Nanobody edits against a RelE/ParE family toxin

The target was a type II toxin-antitoxin system RelE/ParE family toxin from Rhodovulum sulfidophilum.

Target sequence: MKIVRTKRYLKDLKRIRATEAEAEAVEQMIATNPEAGDVIQGLRGVRKIRFGLRNKGKSGGGRAIYFLMVNDDVAIMITAYMKKEQSDLTTTQRKAILKMLEDLHDD

Starting nanobody (numbered sequentially, not by an antibody scheme): QVKLQESGGGLVQPGESLTLSCAVSVRGSRPLFSGWYRQAPGKQREMVASILREGIPIYLDSVKGRFTVSRDNTKNTVKLQMNSLKPEDTAIYYCNAVVYLGDVWGEYWGQGTQVTVSS

This is the structural model for those sequences.
Amino acid sequence: MKIVRTKRYLKDLKRIRATEAEAEAVEQMIATNPEAGDVIQGLRGVRKIRFGLRNKGKSGGGRAIYFLMVNDDVAIMITAYMKKEQSDLTTTQRKAILKMLEDLHDD
Amino acid sequence: QVKLQESGGGLVQPGESLTLSCAVSVRGSRPLFSGWYRQAPGKQREMVASILREGIPIYLDSVKGRFTVSRDNTKNTVKLQMNSLKPEDTAIYYCNAVVYLGDVWGEYWGQGTQVTVSS
Repeated sequence: MKIVRTKRYLKDLKRIRATEAEAEAVEQMIATNPEAGDVIQGLRGVRKIRFGLRNKGKSGGGRAIYFLMVNDDVAIMITAYMKKEQSDLTTTQRKAILKMLEDLHDD
Repeated sequence: QVKLQESGGGLVQPGESLTLSCAVSVRGSRPLFSGWYRQAPGKQREMVASILREGIPIYLDSVKGRFTVSRDNTKNTVKLQMNSLKPEDTAIYYCNAVVYLGDVWGEYWGQGTQVTVSS
């Protein structure tokens, strides 16, 4: 499976201080597992995967990658966020993801 | 209704070129992903070249530098320029598209066009 990194995703990884090794581990898991991640209601099939090298309830370790499985051969990495004190996306974050999908959806 | 129609296949000699074309008929939407797959007899189907709406191309390593995928958004067509063709490029070539319809991304296939490169 091919992993396609958007410019926004790469910028977001730097913002949340994800290491290259951490991102590659998540991307490899996605590339080898067609059922990877949790589908998020209301985000047009976008999935979420939480990640960290080691995270046993540490307050600073909640990070998530958001991606879209296009087909069996391609996944698009959409964005990444910190999830410290919130279990789900904020309204602002949801709008941002929907706008990114809108830029992919032609009309 | 999403319909894909391929054209441009045929029989050629090694070293020659072909241009495959795929007309993508969608109501009010352009594909997120458009791609060319091929399947040789007795082999698994493989992605040869693809292009995202953002214009980012993806190629199979064995065709890099020989094949070029492009999309004409005004005509809603996807083309595959195949240069320096080799006998191992012989296969049925399929157009594929992923389009947002309803509330889901749908995957669609053409019927295929035969490309034969004689030895």

Every structure and binding outcome described here was computed, and none was measured.

Y59F/Y100L reduced predicted binding, so the starting nanobody remained the reference. Its Tyr100, in CDR3, had hydrogen-bonded to target Arg44 and rested against both Arg44 and His105, while Tyr59 in CDR2 only grazed target Lys2. The mutant could not be placed reliably on the target. Losing the ring at 100 may have mattered, as flat aromatic faces pack well against arginine.

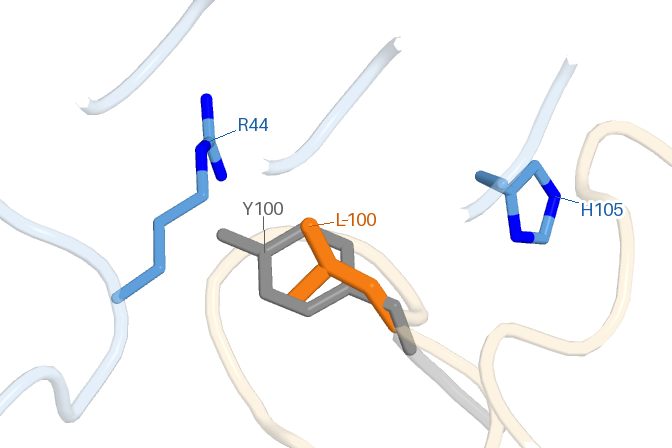
Y100L is shown with the old side chain in gray, the new one in orange, and target Arg44 and His105 in blue. The close-ups each come from a single predicted structure, whose polar contacts are dashed; a bond that most other predictions lack is treated as absent in the text.

G28P/L32F, both in CDR1, also ranked worse than the start. Leu32 had sat among the target's hydrophobic Val70, Ile76 and Leu104, and Gly28 had brushed target Asp106. No dependable complex emerged. Phenylalanine may have crowded the patch, or proline may have restricted the loop.

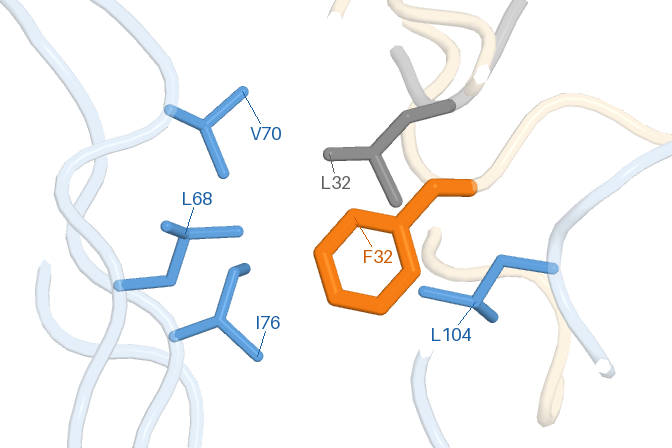
L32F is shown with target Leu68, Val70, Ile76 and Leu104.

R30S/F33L/Y100F improved predicted binding and became the reference. In CDR1, Leu33 kept the contact Phe33 had made with target Val74 but gave up Val70, and position 30 traded a glancing contact with target Asp106 for one with Leu104. Phe100 lost the tyrosine's hydrogen bond and its contact with target His105 but still lay against Arg44, suggesting that the hydroxyl was dispensable. In the framework, Met47 gained packing against target Asp73, and Asp61 formed a salt bridge with target Lys2. No single edit could be credited.

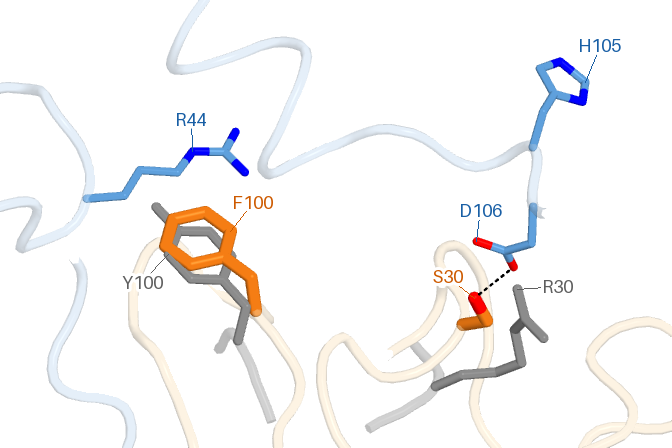
Y100F and R30S are shown with target Arg44, His105 and Asp106.

S30H/L52M was a much poorer predicted binder and was dropped. Leu52 in CDR2 had bridged the target's strand residues Val4 and Ile76, whereas Ser30 hardly reached target Leu104. With no credible placement for the mutant, one inference was that flexible methionine filled the strand site less well than branched leucine.

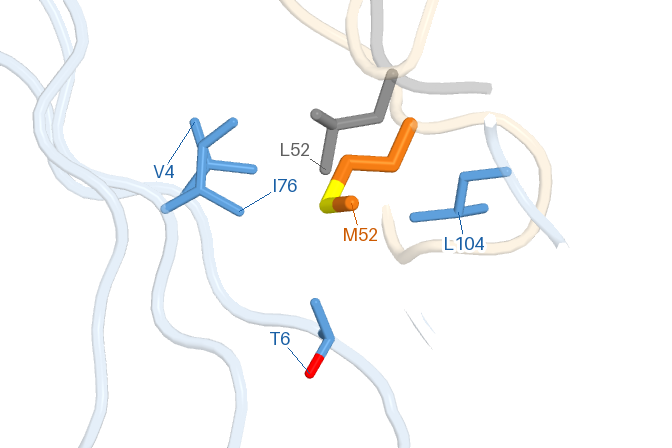
L52M is shown with target Val4, Thr6, Ile76 and Leu104.

L52M/R53T was predicted to be strongly deleterious. It again replaced the leucine against target Val4 and Ile76, and also removed the neighboring Arg53, which had leaned on target Asp103 and hydrogen-bonded to its backbone. Threonine probably lacked that reach, though the new complex was too uncertain to tell.

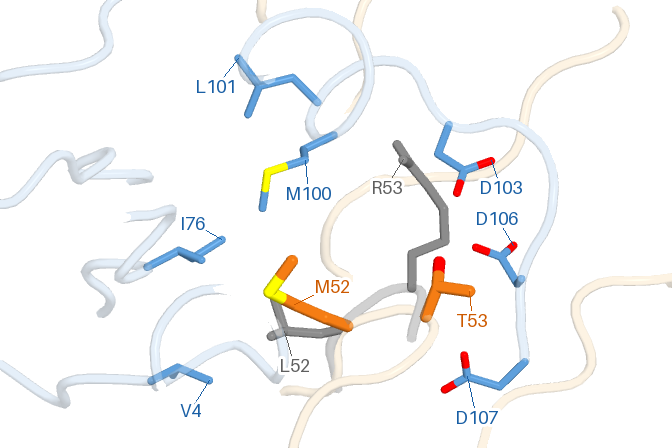
R53T and L52M are laid onto the reference pose, near target Val4, Ile76 and Asp103.

L33V/L52W/I56W ranked far worse than the reference. Binder Leu33 had contacted target Val74, while Leu52 and Ile56 in CDR2 shared target Val4. The mutant found no convincing position. Two tryptophans may have been too bulky for this surface, and valine at 33 may have been too short.

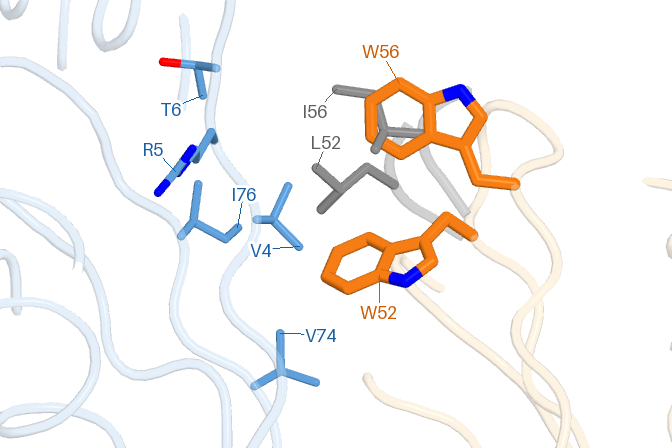
L52W and I56W are shown with target Val4, Thr6, Val74 and Ile76.

L32M/R53F was inferior by the score. Met32 preserved leucine's contact with target Ile76 and added Leu104, which Phe53 also touched. However, the hydrogen bond from binder Arg53 to the backbone of target Asp103 disappeared, and binder Met47 left target Asp73. The added hydrophobic contact apparently did not make up for these losses.

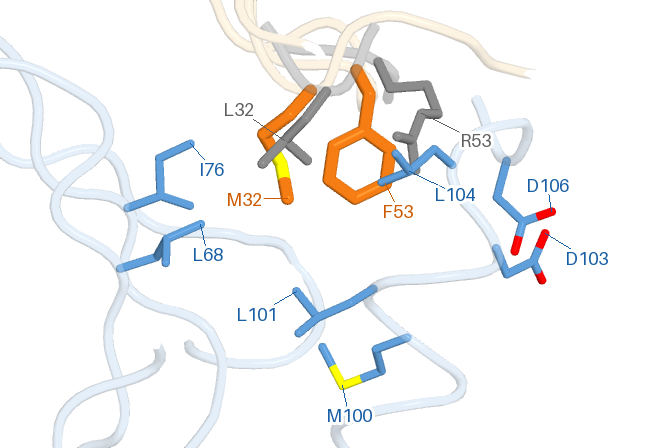
R53F and L32M are shown with target Ile76, Asp103 and Leu104.

With L32N/L33V/I56Q, predicted binding was greatly reduced. The three replaced side chains had met target Ile76, Val74 and Val4, respectively. The mutant gave no trustworthy structure, but polar amides at 32 and 56 would be expected to suit those nonpolar partners poorly, since burying an amide sacrifices its hydrogen bonds to water.

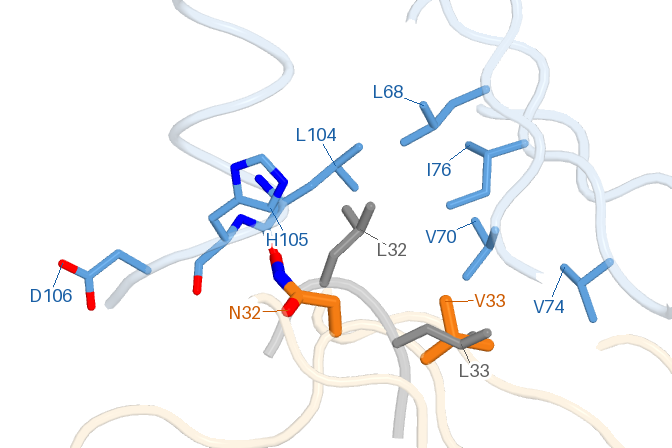
L32N and L33V are shown with target Val70, Val74 and Ile76.

Y59D/V98W was far inferior by the score. Val98 in CDR3 had nestled against target Val70, and Tyr59 had only skimmed target Lys2. The new contacts could not be established. Tryptophan may have overfilled a valine-sized space, and any attraction between the new aspartate and the lysine was evidently not enough.

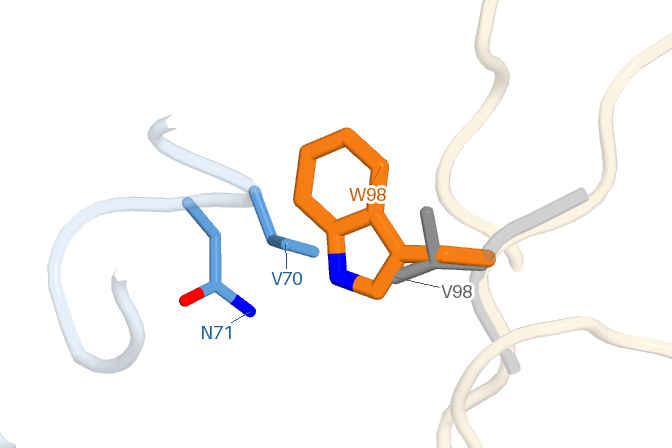
V98W is laid onto the reference pose, beside target Val70 and Asn71.

L32Y/R53N made a much poorer predicted binder. A large ring with a polar tip replaced the leucine on target Ile76, and a short amide replaced the arginine that reached the backbone of target Asp103. Either could have been responsible, as no reliable binding mode was found.

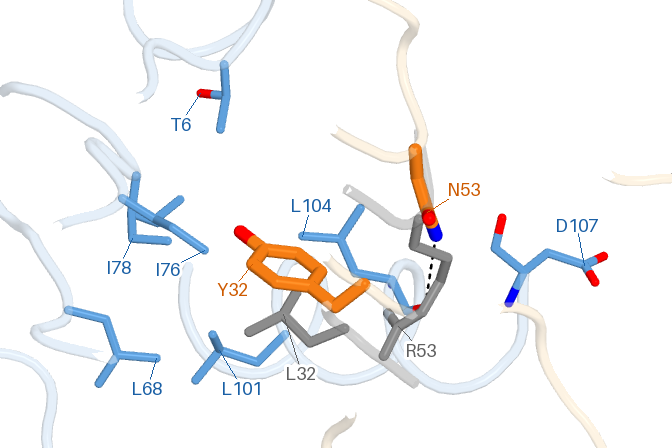
R53N and L32Y are shown with target Leu68, Ile76, Leu101 and Leu104.

V99I/E107Q, both in CDR3, ranked better and was carried forward as the reference. Neither valine nor isoleucine at 99 made steady contact with the target. Gln107 packed against target Asn71 and hydrogen-bonded to it, just as Glu107 had, while binder Arg53 lost its bond to the backbone of target Asp103. These contacts did not explain the gain. Removing a negative charge near an acidic target loop was one possible reason.

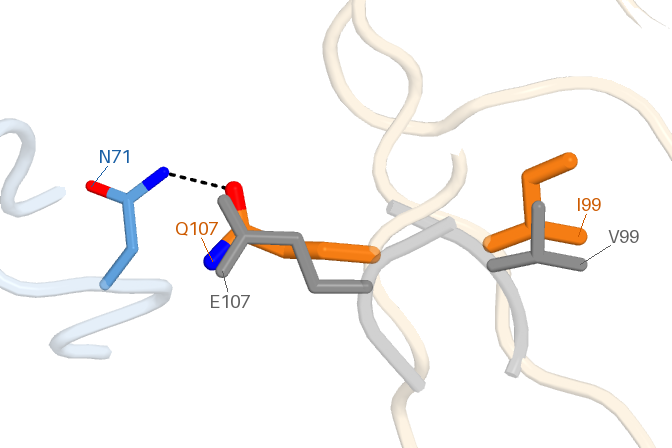
E107Q and V99I are shown with target Asn71.

S29I/I56V was predicted to be beneficial and became the reference. Ser29 in CDR1 had lacked a steady partner, but Ile29 lay against target Asp103. Ile56, which by then rested on target Thr6, gave way to a valine touching Val4 and Lys7. Two hydrogen bonds also appeared: one between the backbones of binder Gly28 and target His105, and one from the backbone of binder Phe100 to target Asp103. Together, the edits may have seated the loops more closely against the target's C-terminal tail.

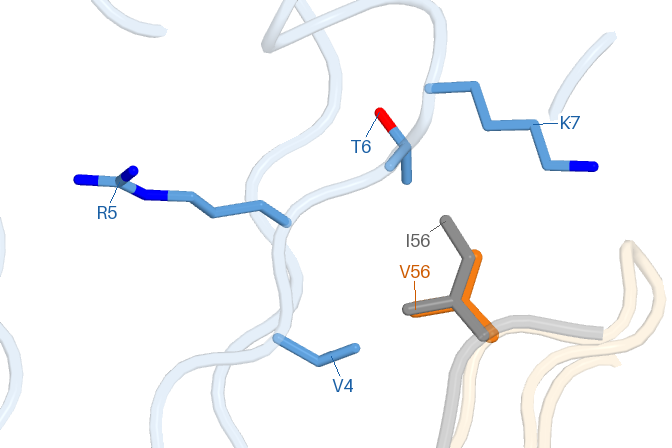
I56V is shown with target Val4, Arg5, Thr6 and Lys7.

L32Q/L52F/P57T sharply reduced predicted binding. Both leucines had pressed on target Ile76, with Leu52 also reaching Val4, while Pro57 in CDR2 had no stable contact. The mutant's placement was unresolved. Added polarity at 32, added bulk at 52 or a looser backbone at 57 could each have contributed.

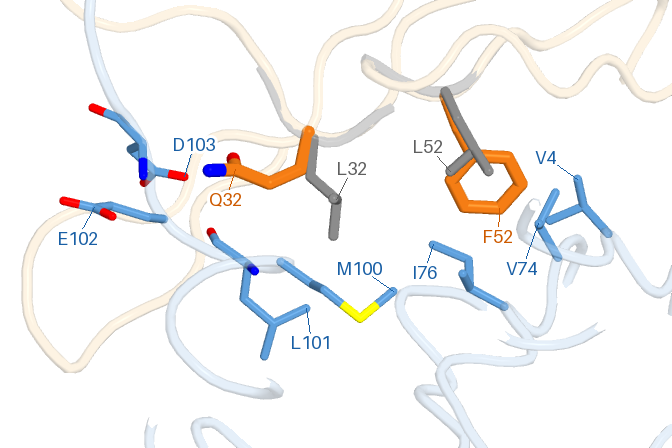
L32Q and L52F are laid onto the reference pose, near target Val4, Val74 and Ile76.

I29S/S30R/W105F was a poorer predicted binder. Trp105 in CDR3 had hydrogen-bonded to the backbone of target Arg44 and covered Arg44, Leu68 and Leu101. Phenylalanine, smaller and without the ring NH, only grazed Leu68. Binder Ser29 loosened the contact with target Asp103, and the hydrogen bonds from binder Tyr37 to target Asp73 and from binder Phe100 to target Asp103 were lost. The gains seemed not to compensate, although they included a backbone hydrogen bond from binder Arg30 to target Asp103 and a salt bridge from the binder's own Asp103 to target Arg44.

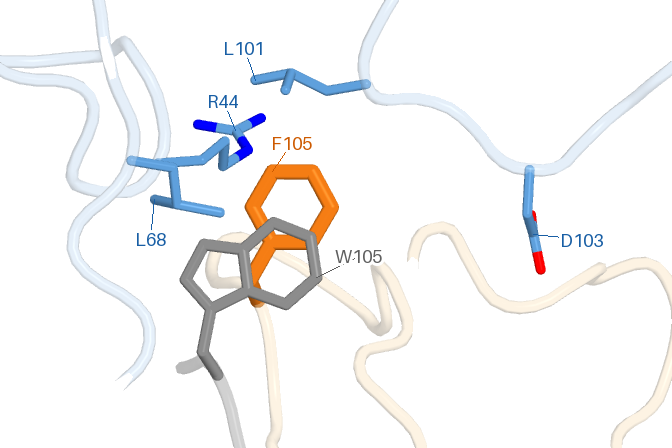
W105F is shown with target Arg44, Leu68, Leu101 and Asp103.

G28V/L33Q ranked much worse. Binder Gly28 had paired its backbone with that of target His105, and Leu33 had covered target Val74. No firm model resulted. Valine may have disfavored a backbone shape open to glycine, and glutamine was probably too polar for its hydrophobic partner.

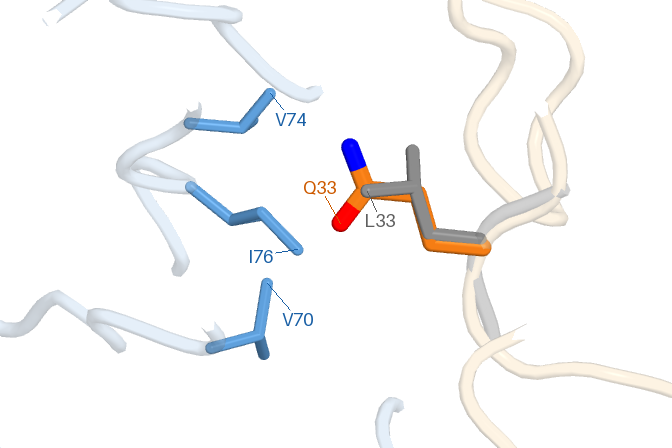
L33Q is laid onto the reference pose, beside target Val70, Val74 and Ile76.

S30F/L33M/F100N was predicted to be highly deleterious. Binder Phe100 had set its ring against target Arg44, Leu33 had met target Val74, and Ser30 had lightly touched the target's tail. The mutant could not be positioned with confidence. Losing the ring was a plausible cause, as in the Y100L mutant, but neither case isolated it.

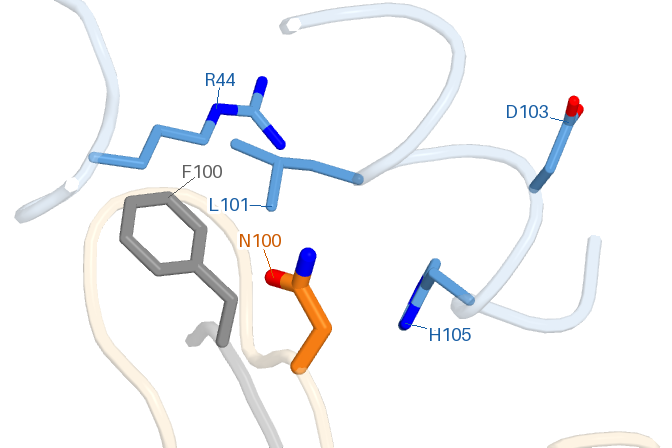
F100N is shown with target Arg44, Leu101, Asp103 and His105.

G28S/I99V/Q107L was inferior by the score, and the reference stood. Ser28 lost glycine's backbone hydrogen bond to target His105, and Val99 made no steady contact. Leu107 touched target Asn71 and Asp73 but could not replace glutamine's hydrogen bond, and framework Tyr37 lost its bonds to both. Binder Leu33 also shifted from target Val74 to Val4 and Ile76. The lost polar pairings offered a likely explanation.

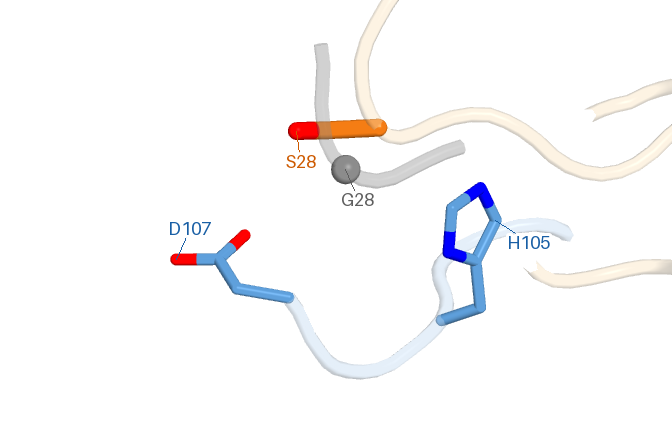
G28S is shown with target His105 and Asp107.

The best design overall was S29I/R30S/F33L/I56V/V99I/Y100F/E107Q. It ranked far better than the start, and its interface was predicted with moderate confidence.

Final sequence: QVKLQESGGGLVQPGESLTLSCAVSVRGISPLLSGWYRQAPGKQREMVASILREGVPIYLDSVKGRFTVSRDNTKNTVKLQMNSLKPEDTAIYYCNAVIFLGDVWGQYWGQGTQVTVSS

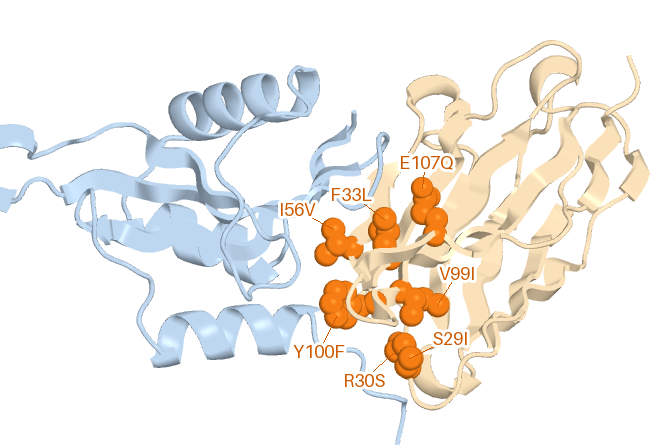
The whole final complex is shown with the target in pale blue, the binder in pale orange, and side chains that differ from the start as orange spheres.

Since edits always came in groups, preferences at single positions remained inferences. The predictions favored branched aliphatic side chains on the target's hydrophobic strands and adjoining loop: binder Leu32 and Leu52 on Ile76, Leu52, Val56 and Ile58 on Val4, Leu33 on Val74, and Val98 on Val70. Beside target Arg44 they favored aromatics, with phenylalanine at 100 and tryptophan at 105. Around this core, they favored hydrogen-bonding Tyr37 and Gln107 at target Asn71, salt bridges from binder Asp61 to target Lys2 and binder Arg53 to target Asp103, and binder Gly28 and Ile29 along the target's tail. They disfavored mutants with polar residues at 32, 33 or 56, large rings at 32, 52, 56 or 98, or methionine in place of the interface leucines, as well as those that gave up Gly28, Arg53, Trp105 or the ring at 100.